# Replacements in a minibinder against a Prevotella DUF4252 protein

A glutamate on one of the target's strands marked the polar end of the binding site, where it paired with arginine side chains of the starting binder. Beside it lay a hydrophobic surface formed by strands and helices. The target was a DUF4252 domain-containing protein from unclassified Prevotella, possibly a single domain of it.

Target sequence: MKRLILSMMILAICGALRAQDELFKKYENTKGVEIVYISKSLLSLMGTADIGDLKVNKAIKKIDRIQVLTCERPSLIQGIRDYALGVFKKDKYEQMMRTTDDDEVTYIYQKQRGKHNEFVILTTEKDELTIVNLLGTLTLKEIKEIAE

Starting minibinder, 74 residues: SARQLRNNLFNTMKANFIVFARRLLARLKDEGDIRTVESLLKAVQDATTKTPGRMTIPTEAWATAGEILEELDS

Predicted starting complex, target first:
Amino acid sequence: MKRLILSMMILAICGALRAQDELFKKYENTKGVEIVYISKSLLSLMGTADIGDLKVNKAIKKIDRIQVLTCERPSLIQGIRDYALGVFKKDKYEQMMRTTDDDEVTYIYQKQRGKHNEFVILTTEKDELTIVNLLGTLTLKEIKEIAE
Amino acid sequence: SARQLRNNLFNTMKANFIVFARRLLARLKDEGDIRTVESLLKAVQDATTKTPGRMTIPTEAWATAGEILEELDS
């Protein structure tokens, strides 16, 4: 019985490791771009330890999927940012927030997905682009709390 | 910033794995499984120090530890 449950979890992890979103699929094999996918099954497994930052651990329990893109290749940053912003507009994401601090610009987008919502946090810095996509039941307030 | 959010999430997940792996090691009897989990534990401990805020360990390694846990609970 327990081996069957683990096998189902492994299958879910393997399936969730593939990029499904247009943005992450475009860059998943691009040199200079690191993409990480974390499924609900893996998040649920790690939630049993419940160690470290209390606010972050509480938020993790509300997350169903994490996708992260990191790019430290300066020649690609503008192109990736422009493409990502275009995808968000095309797919009807709502821009919740845009902040600028020196040369750091952060965008927060949100889209309702039935009972869940999707947040995309995109930050450009001098020589780094980071995009975090979170699917779950988090609020904007909770995201801001764990980003600080 | 998305960078700080990434760092906080991944650092917390690595910390959770370290505790998970130690709990798993206390239960393991098979020498091959022990060596595997000890190797993963060391890799995550090193990554926590050398590459904070990044997930340098493949996500498949996390699933391997989970598979070993299921063998113990079966």
């Amino acid at each position: 019985m327990k081996r069957l449950i683990l096998s189902m979890m492994i299958l879910a992890i393997c399936g969730a490791l593939r990029a499904q979103d247009e943005l992450f699929k475009k860059y998943e094999n691009t040199k200079g771009v690191e993409i990480v996918y974390i499924s609900k099954s893996l998040l649920s497994l790690m939630g049993t330890a419940d160690i470290g930052d209390l606010k972050v651990n509480k938020a993790i329990k509300k997350i169903d999927r994490i996708q992260v893109l990191t790019c430290e290749r300066p020649s690609l940053i503008q192109g990736i940012r422009d493409y990502a912003l275009g995808v968000f507009k095309k797919d009807k994401y709502e821009q919740m927030m845009r902040t600028t601090d020196d040369d750091e610009v952060t965008y927060i987008y949100q889209k309702q997905r039935g009972k869940h919502n999707e947040f995309v946090i995109l930050t450009t810095e001098k020589d780094e682009l980071t995009i975090v996509n979170l699917l779950g039941t988090l609020t904007l307030k909770e995201i801001k709390e764990i980003a600080e | 910033s998305a960078r700080q959010l990434r760092n906080n999430l991944f650092n917390t997940m690595k910390a959770n794995f370290i505790v998970f792996a130690r709990r798993l090691l206390a239960r393991l009897k098979d020498e091959g499984d022990i060596r595997t989990v000890e190797s993963l534990l060391k890799a995550v401990q090193d990554a926590t120090t050398k590459t904070p805020g990044r997930m340098t360990i493949p996500t498949e390694a996390w699933a391997t530890a989970g598979e070993i846990l299921e063998e113990l609970d079966s």

The glutamate was target E128. Binder helix 1 ran from there across the hydrophobic surface, with helix 3 supplying further contacts. All structures and binding outcomes here are predictions, with no measured affinities behind them. Each design was made from the running best and compared with it.

## Design 1: F10->V

With F10->V in helix 1, the design performed on a par with the starting binder in silico and was not kept. The phenylalanine had rested on target V36 and V68, whereas the shorter valine made no lasting contact. Binder S1 and N16 gained hydrogen bonds to the backbone of target A147 and D50, respectively. The ring's packing appeared dispensable.

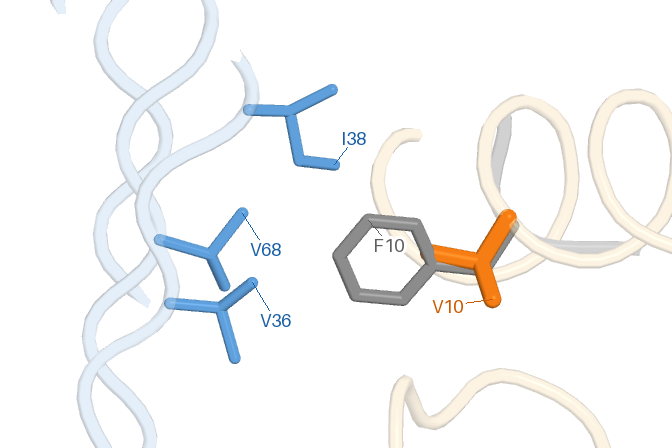
F10->V near target V36, I38 and V68, with the old side chain in gray, the new one in orange and target residues in blue. Dashes in these pictures mark polar contacts in a single prediction; the text goes by what most predictions agree on, which may be fewer bonds.

## Design 2: L5->S and M13->F

Combining L5->S and M13->F gave a design that underperformed badly in silico, with no reliable binding pose. In helix 1, L5 had sat among target I121, V132, I146 and A147, and M13 against target I38. Serine may have left a hydrophobic hollow unfilled, or the rigid ring may have fitted poorly where methionine could flex.

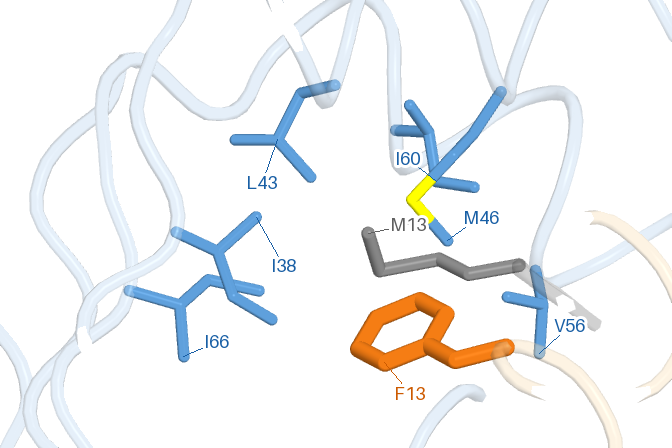
M13->F with target I38, L43, M46, V56, I60 and I66.

## Design 3: A2->Q and R23->D

The pair A2->Q and R23->D underperformed by a wide margin in silico, and its placement was uncertain. Binder A2 had nestled against target I121, L122, T123 and T130, its backbone hydrogen-bonded to T123. R23, farther along helix 1, had only grazed target T48 and A49. Crowding by glutamine was a plausible cause, although the charge reversal could have contributed.

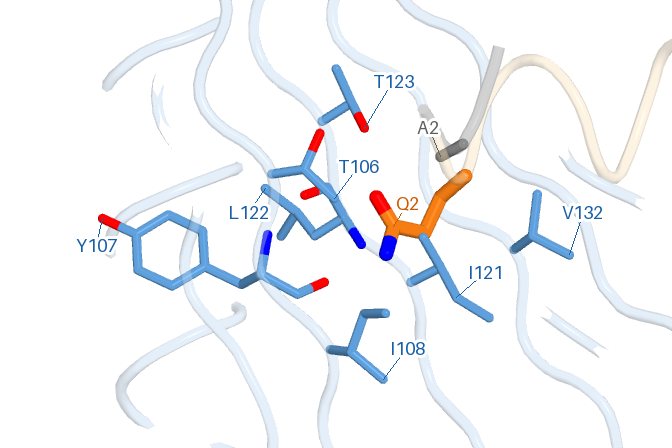
A2->Q overlaid on the earlier pose, near target I121, L122, T123 and V132.

## Design 4: V19->I and D73->R

After V19->I and D73->R, the binder greatly underperformed in silico and could not be placed reliably. V19 in helix 1 had leaned on target loop residues A49 and I51, while D73 in helix 3 had no lasting target contact. These contacts did not explain so large a loss from one added carbon and a charge reversal off the interface.

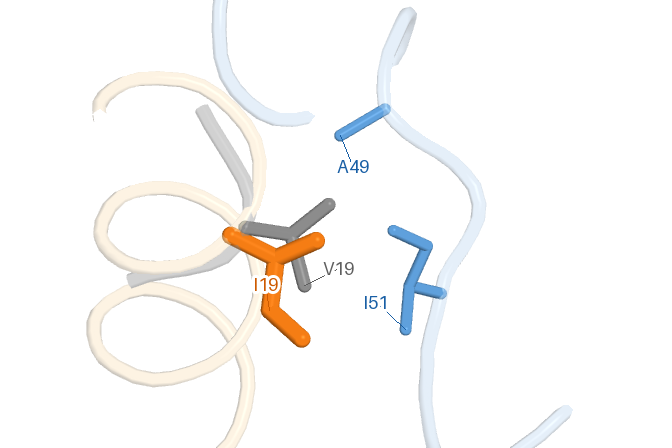
V19->I beside target A49 and I51.

## Design 5: L9->Y and W62->V

L9->Y together with W62->V underperformed heavily in silico, leaving no dependable pose. L9 in helix 1 had lightly touched a hydrophobic patch including target V56, I60, I66 and L134. W62 in helix 3 had covered target L42 and M46. Tyrosine may have been too bulky or polar for the first patch, or valine too small for the second.

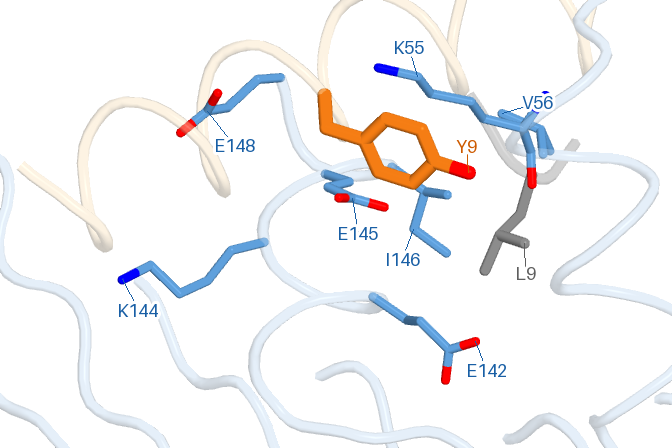
L9->Y overlaid on the earlier pose, near target K55, V56, E145 and I146.

## Design 6: R3->K and R23->N

The design carrying R3->K and R23->N outperformed the starting binder in silico and became the running best. Binder R3 had formed salt bridges with target E104 and E125; lysine kept the positive charge but paired with and lay against E128. N23 gave up the arginine's slight contact with target T48 and A49.

Elsewhere, binder S1 gained a backbone hydrogen bond with target A147, and N16 gained contacts with target D50 and I51. The new charge pairing may have helped, but neither replacement was tested alone.

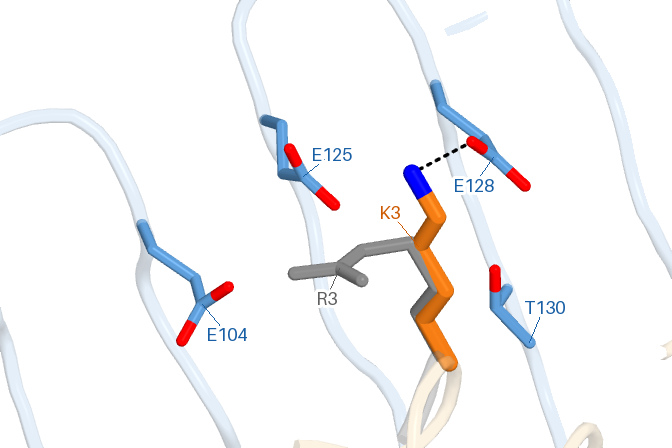
R3->K among target E104, E125, E128 and T130.

## Design 7: L9->E and M13->K

Introducing L9->E and M13->K made the binder severely underperform in silico, without a credible pose. In the running best, L9 had touched target I60, and M13 had lain against target I38, L43 and M46. Either replacement would bring a charge onto a hydrophobic surface, probably shedding water without finding a compensating partner.

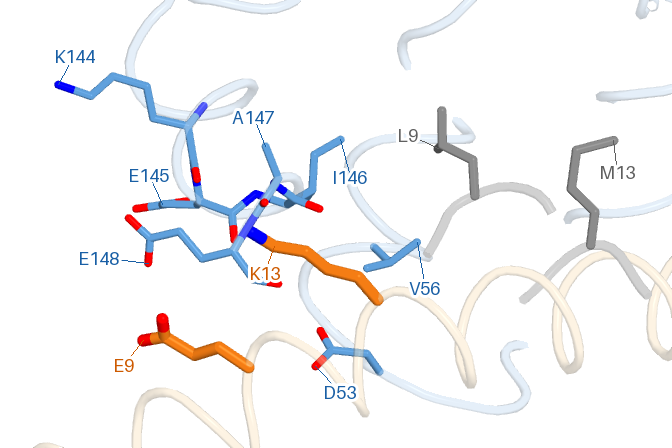
L9->E and M13->K overlaid on the earlier pose, near target D53, V56, E145 and I146.

## Design 8: E67->Y

E67->Y in helix 3 roughly matched the running best in silico and was set aside. The glutamate had touched target L6 in the starting complex but no longer held any steady contact, and tyrosine found none either. Binder L69 lost its packing against target L45, at no apparent cost.

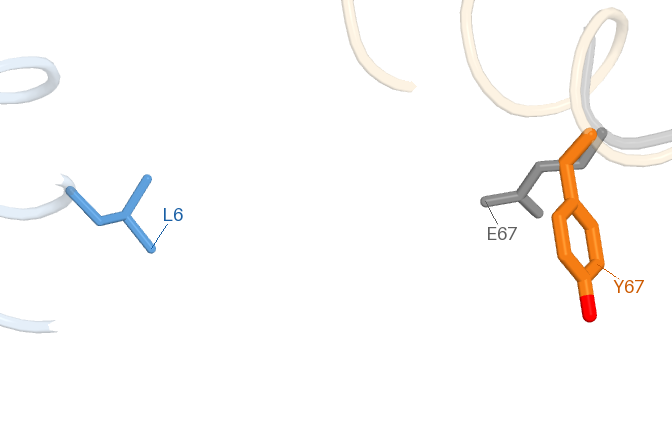
E67->Y with target L6.

## Design 9: L5->F and F17->L

With L5->F and F17->L, performance in silico was about level, so the running best stood. F5 retained the leucine's partners and also reached target L134 and I143. L17 in helix 1 kept the old contact with target M46 and added L42.

Binder L9 gained packing on target I66, but binder N8, T12 and W62 lost contacts with target E148, I60 and M46, respectively. The hollow around binder position 5 seemed able to accept a larger hydrophobic group, though the pair brought no net benefit.

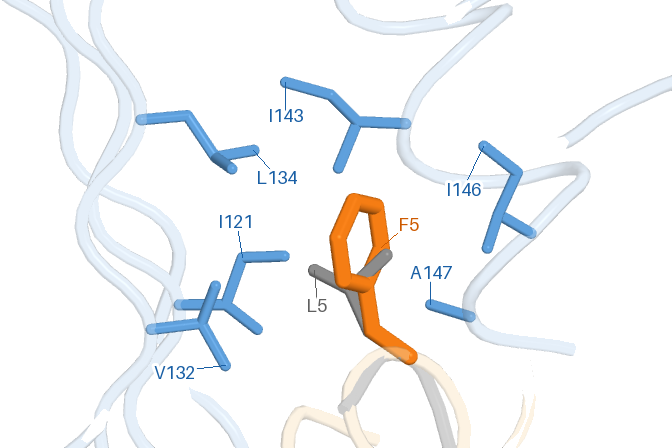
L5->F among target I121, V132, L134, I143, I146 and A147.

## Design 10: L5->E and R54->K

A design with L5->E and R54->K underperformed sharply in silico, and no trustworthy pose emerged. Binder L5 had occupied the hollow at target I121 and V132, while R54 in helix 3 had formed salt bridges with target E34, E72 and E128. Since lysine preserved the positive charge, burying a glutamate was the likelier problem, though this was not isolated.

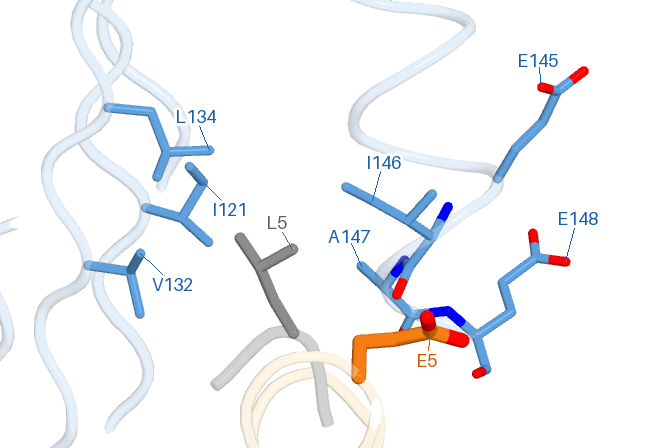
L5->E overlaid on the earlier pose, near target I121, V132, L134, I146 and A147.

## Design 11: R6->H

R6->H in helix 1 drastically underperformed the running best in silico, and the pose became unreliable. The arginine had lain along target V68 and T130, hydrogen-bonded to T70 and formed a salt bridge with E128. Histidine is shorter and mostly neutral, so it probably could not span the strand surface and pair with the glutamate.

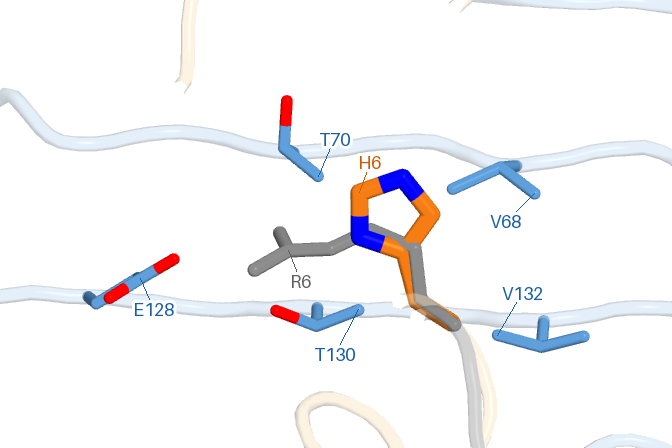
R6->H with target V68, T70, E128, T130 and V132.

## Design 12: L5->V and F17->E

Together, L5->V and F17->E underperformed by a large margin in silico and yielded no well-defined complex. Binder L5 had reached target I121, V132, I146 and A147, and F17 had rested on target M46. Valine offers less reach and suits helices less well, while glutamate would put a charge beside methionine. Either could have accounted for the loss.

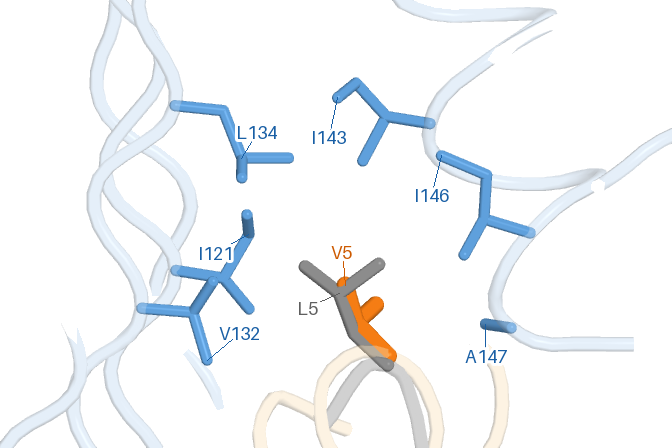
L5->V among target I121, V132, L134, I143, I146 and A147.

## Design 13: P58->V

P58->V in helix 3 strongly outperformed the running best in silico and took its place. Neither residue made a lasting target contact. Elsewhere, binder K3 gained a salt bridge with target E125, R6 a hydrogen bond to target T130, and L9 packing on target I66. Binder F10 left target V36 and V68, and T12 left target I60.

The effect was presumably indirect. Proline restricts the backbone and lacks an amide hydrogen, so replacing it may have let helix 3 settle differently and adjusted the whole interface.

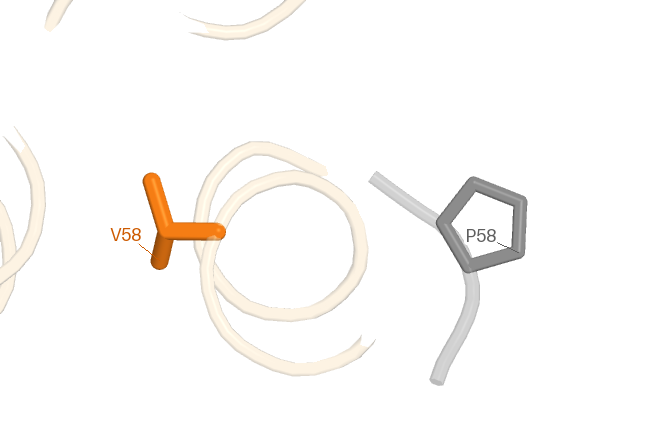
P58->V with the old binder overlaid on the new pose and no target residue near enough to draw.

## Design 14: E70->R

E70->R left performance in silico essentially unchanged and was not carried forward. This helix 3 position had no persistent target contact with either side chain, which probably explained why reversing its charge mattered so little.

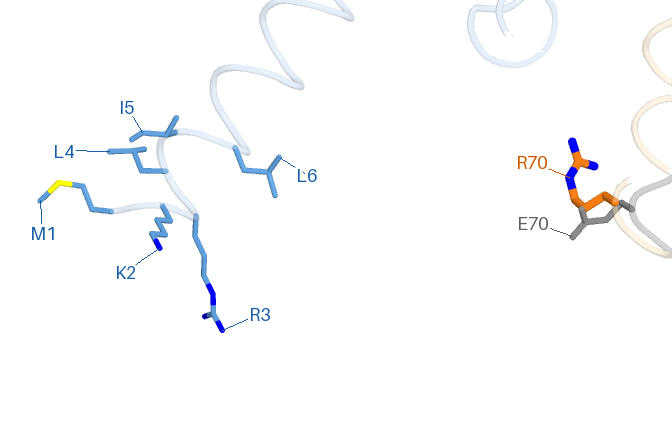
E70->R with target residues M1 through L6.

## Design 15: R54->Q and D73->E

The combination of R54->Q and D73->E kept pace with the running best in silico without displacing it. Binder R54 had by now retained only its salt bridge with target E72, and glutamine merely brushed target E34. Position 73 stayed off the interface. The salt bridge appeared expendable, perhaps because water competes well for surface charges.

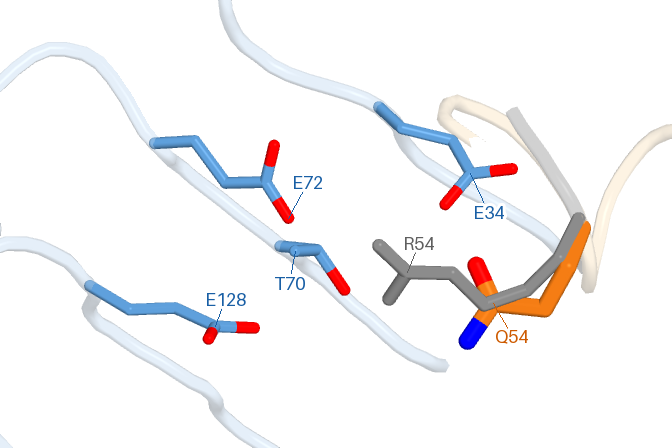
R54->Q near target E34, T70, E72 and E128.

## Design 16: N16->S

With N16->S in helix 1, the binder underperformed substantially in silico. Asparagine had hydrogen-bonded to target N57 and the backbone of M46 and I51, while resting on A49. Serine only skimmed M46, A49 and I51, apparently too short to maintain those bonds. In helix 3, binder R54 also lost its salt bridge with target E72, and T56 its backbone hydrogen bond to target E34.

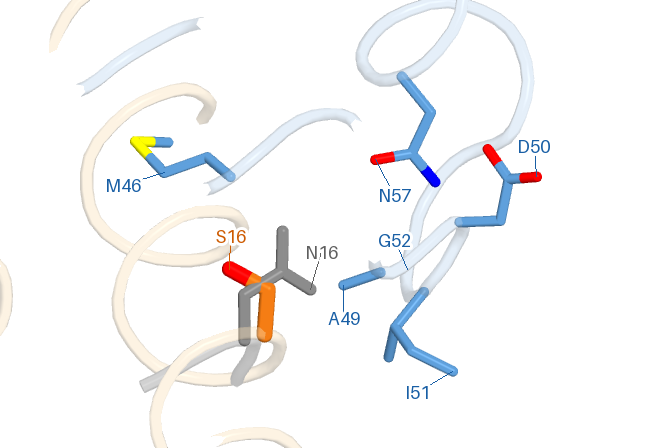
N16->S beside target M46, A49, D50, I51, G52 and N57.

## Design 17: N16->K and N23->R

N16->K with N23->R outperformed the running best in silico, and both replacements were kept. K16 preserved the asparagine's hydrogen-bond partners, added the backbone of target A49, and lay against M46, A49 and I51. Restoring the original arginine at binder position 23 gave a hydrogen bond to the backbone of target T48, where asparagine had made no steady contact.

Long, positively charged donors plausibly suited the backbone carbonyls where this target helix gave way to a loop. The gain could not be divided between the replacements.

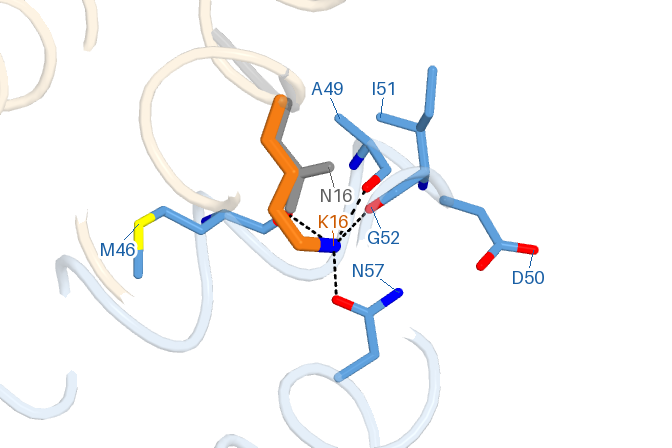
N16->K beside target M46, A49, D50, I51, G52 and N57.

## Design 18: W62->M

W62->M underperformed the running best in silico and was dropped. Tryptophan had spanned target L42, L45 and M46, whereas methionine missed L45. Binder T12 and F20 gained packing on target I60 and M46, respectively, but M13 lost target M46, and K16 lost its packing on target A49 and hydrogen bond to I51. The broad ring may have both covered the target helix and steadied neighbouring contacts.

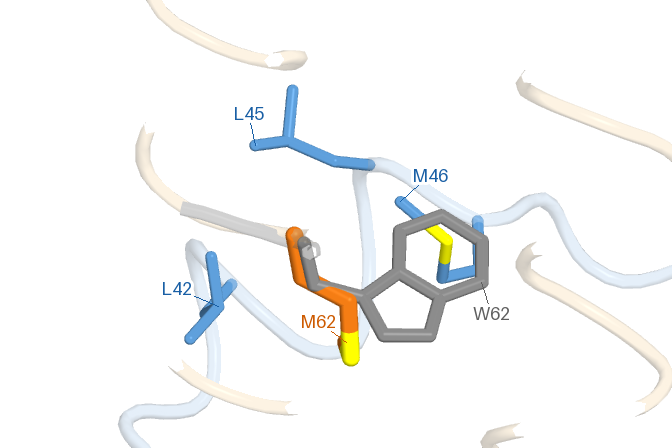
W62->M against target L42, L45 and M46.

## Design 19: A2->E

The replacement A2->E greatly underperformed in silico, with no convincing pose. Binder A2 had fitted closely against target I121, L122, T123 and T130. A larger, charged side chain probably could not be accommodated there. Neutral glutamine had also appeared in a design that fared very poorly, consistent with a size limit, although it had not been tested alone.

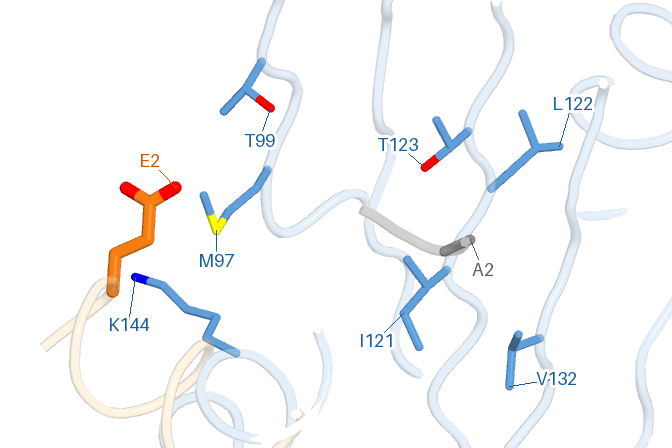
A2->E overlaid on the earlier pose, near target M97, T99, I121, L122, T123 and V132.

## The final design and the target's preferences

Design 17 was the overall best. It far outperformed the starting binder in silico and had a confidently predicted interface. Its net replacements were R3->K, N16->K and P58->V, with position 23 back at arginine.

Final sequence: SAKQLRNNLFNTMKAKFIVFARRLLARLKDEGDIRTVESLLKAVQDATTKTPGRMTIVTEAWATAGEILEELDS

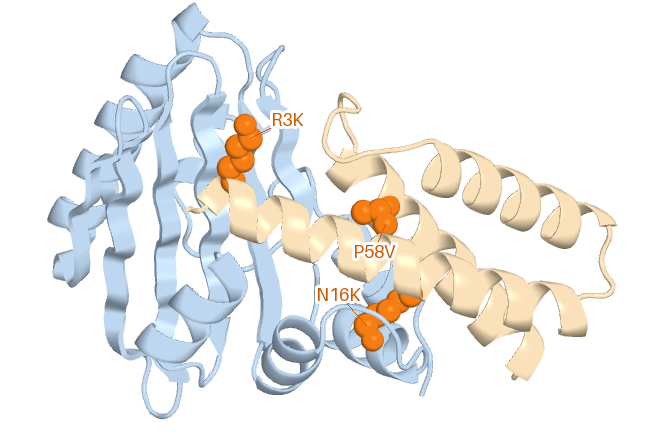
The final complex, with the target in pale blue, the binder in pale orange and side chains differing from the start as orange spheres.

The predictions favored a binder with small A2 against the target strand at I121 to T123, and long, positive R6 reaching target T70 and E128. Binder K3 complemented target E125 and E128. Leucine or phenylalanine at binder position 5 suited the hollow near target V132 and I146, with hydrophobic L9 and M13 continuing the packing, although these positions were changed only in pairs.

At the other end, the predictions favored a hydrogen-bond donor longer than serine at binder position 16, best of all lysine accompanied by R23, facing the target backbone from M46 to I51. They also favored broad W62 over target L42, L45 and M46, and valine over proline at binder position 58. Binder positions 10, 54, 67 and 70 tolerated some change. The modelled outcomes argued against enlarging A2, shortening the side chains at binder positions 6, 16 or 62, and placing charges on the hydrophobic face of helix 1.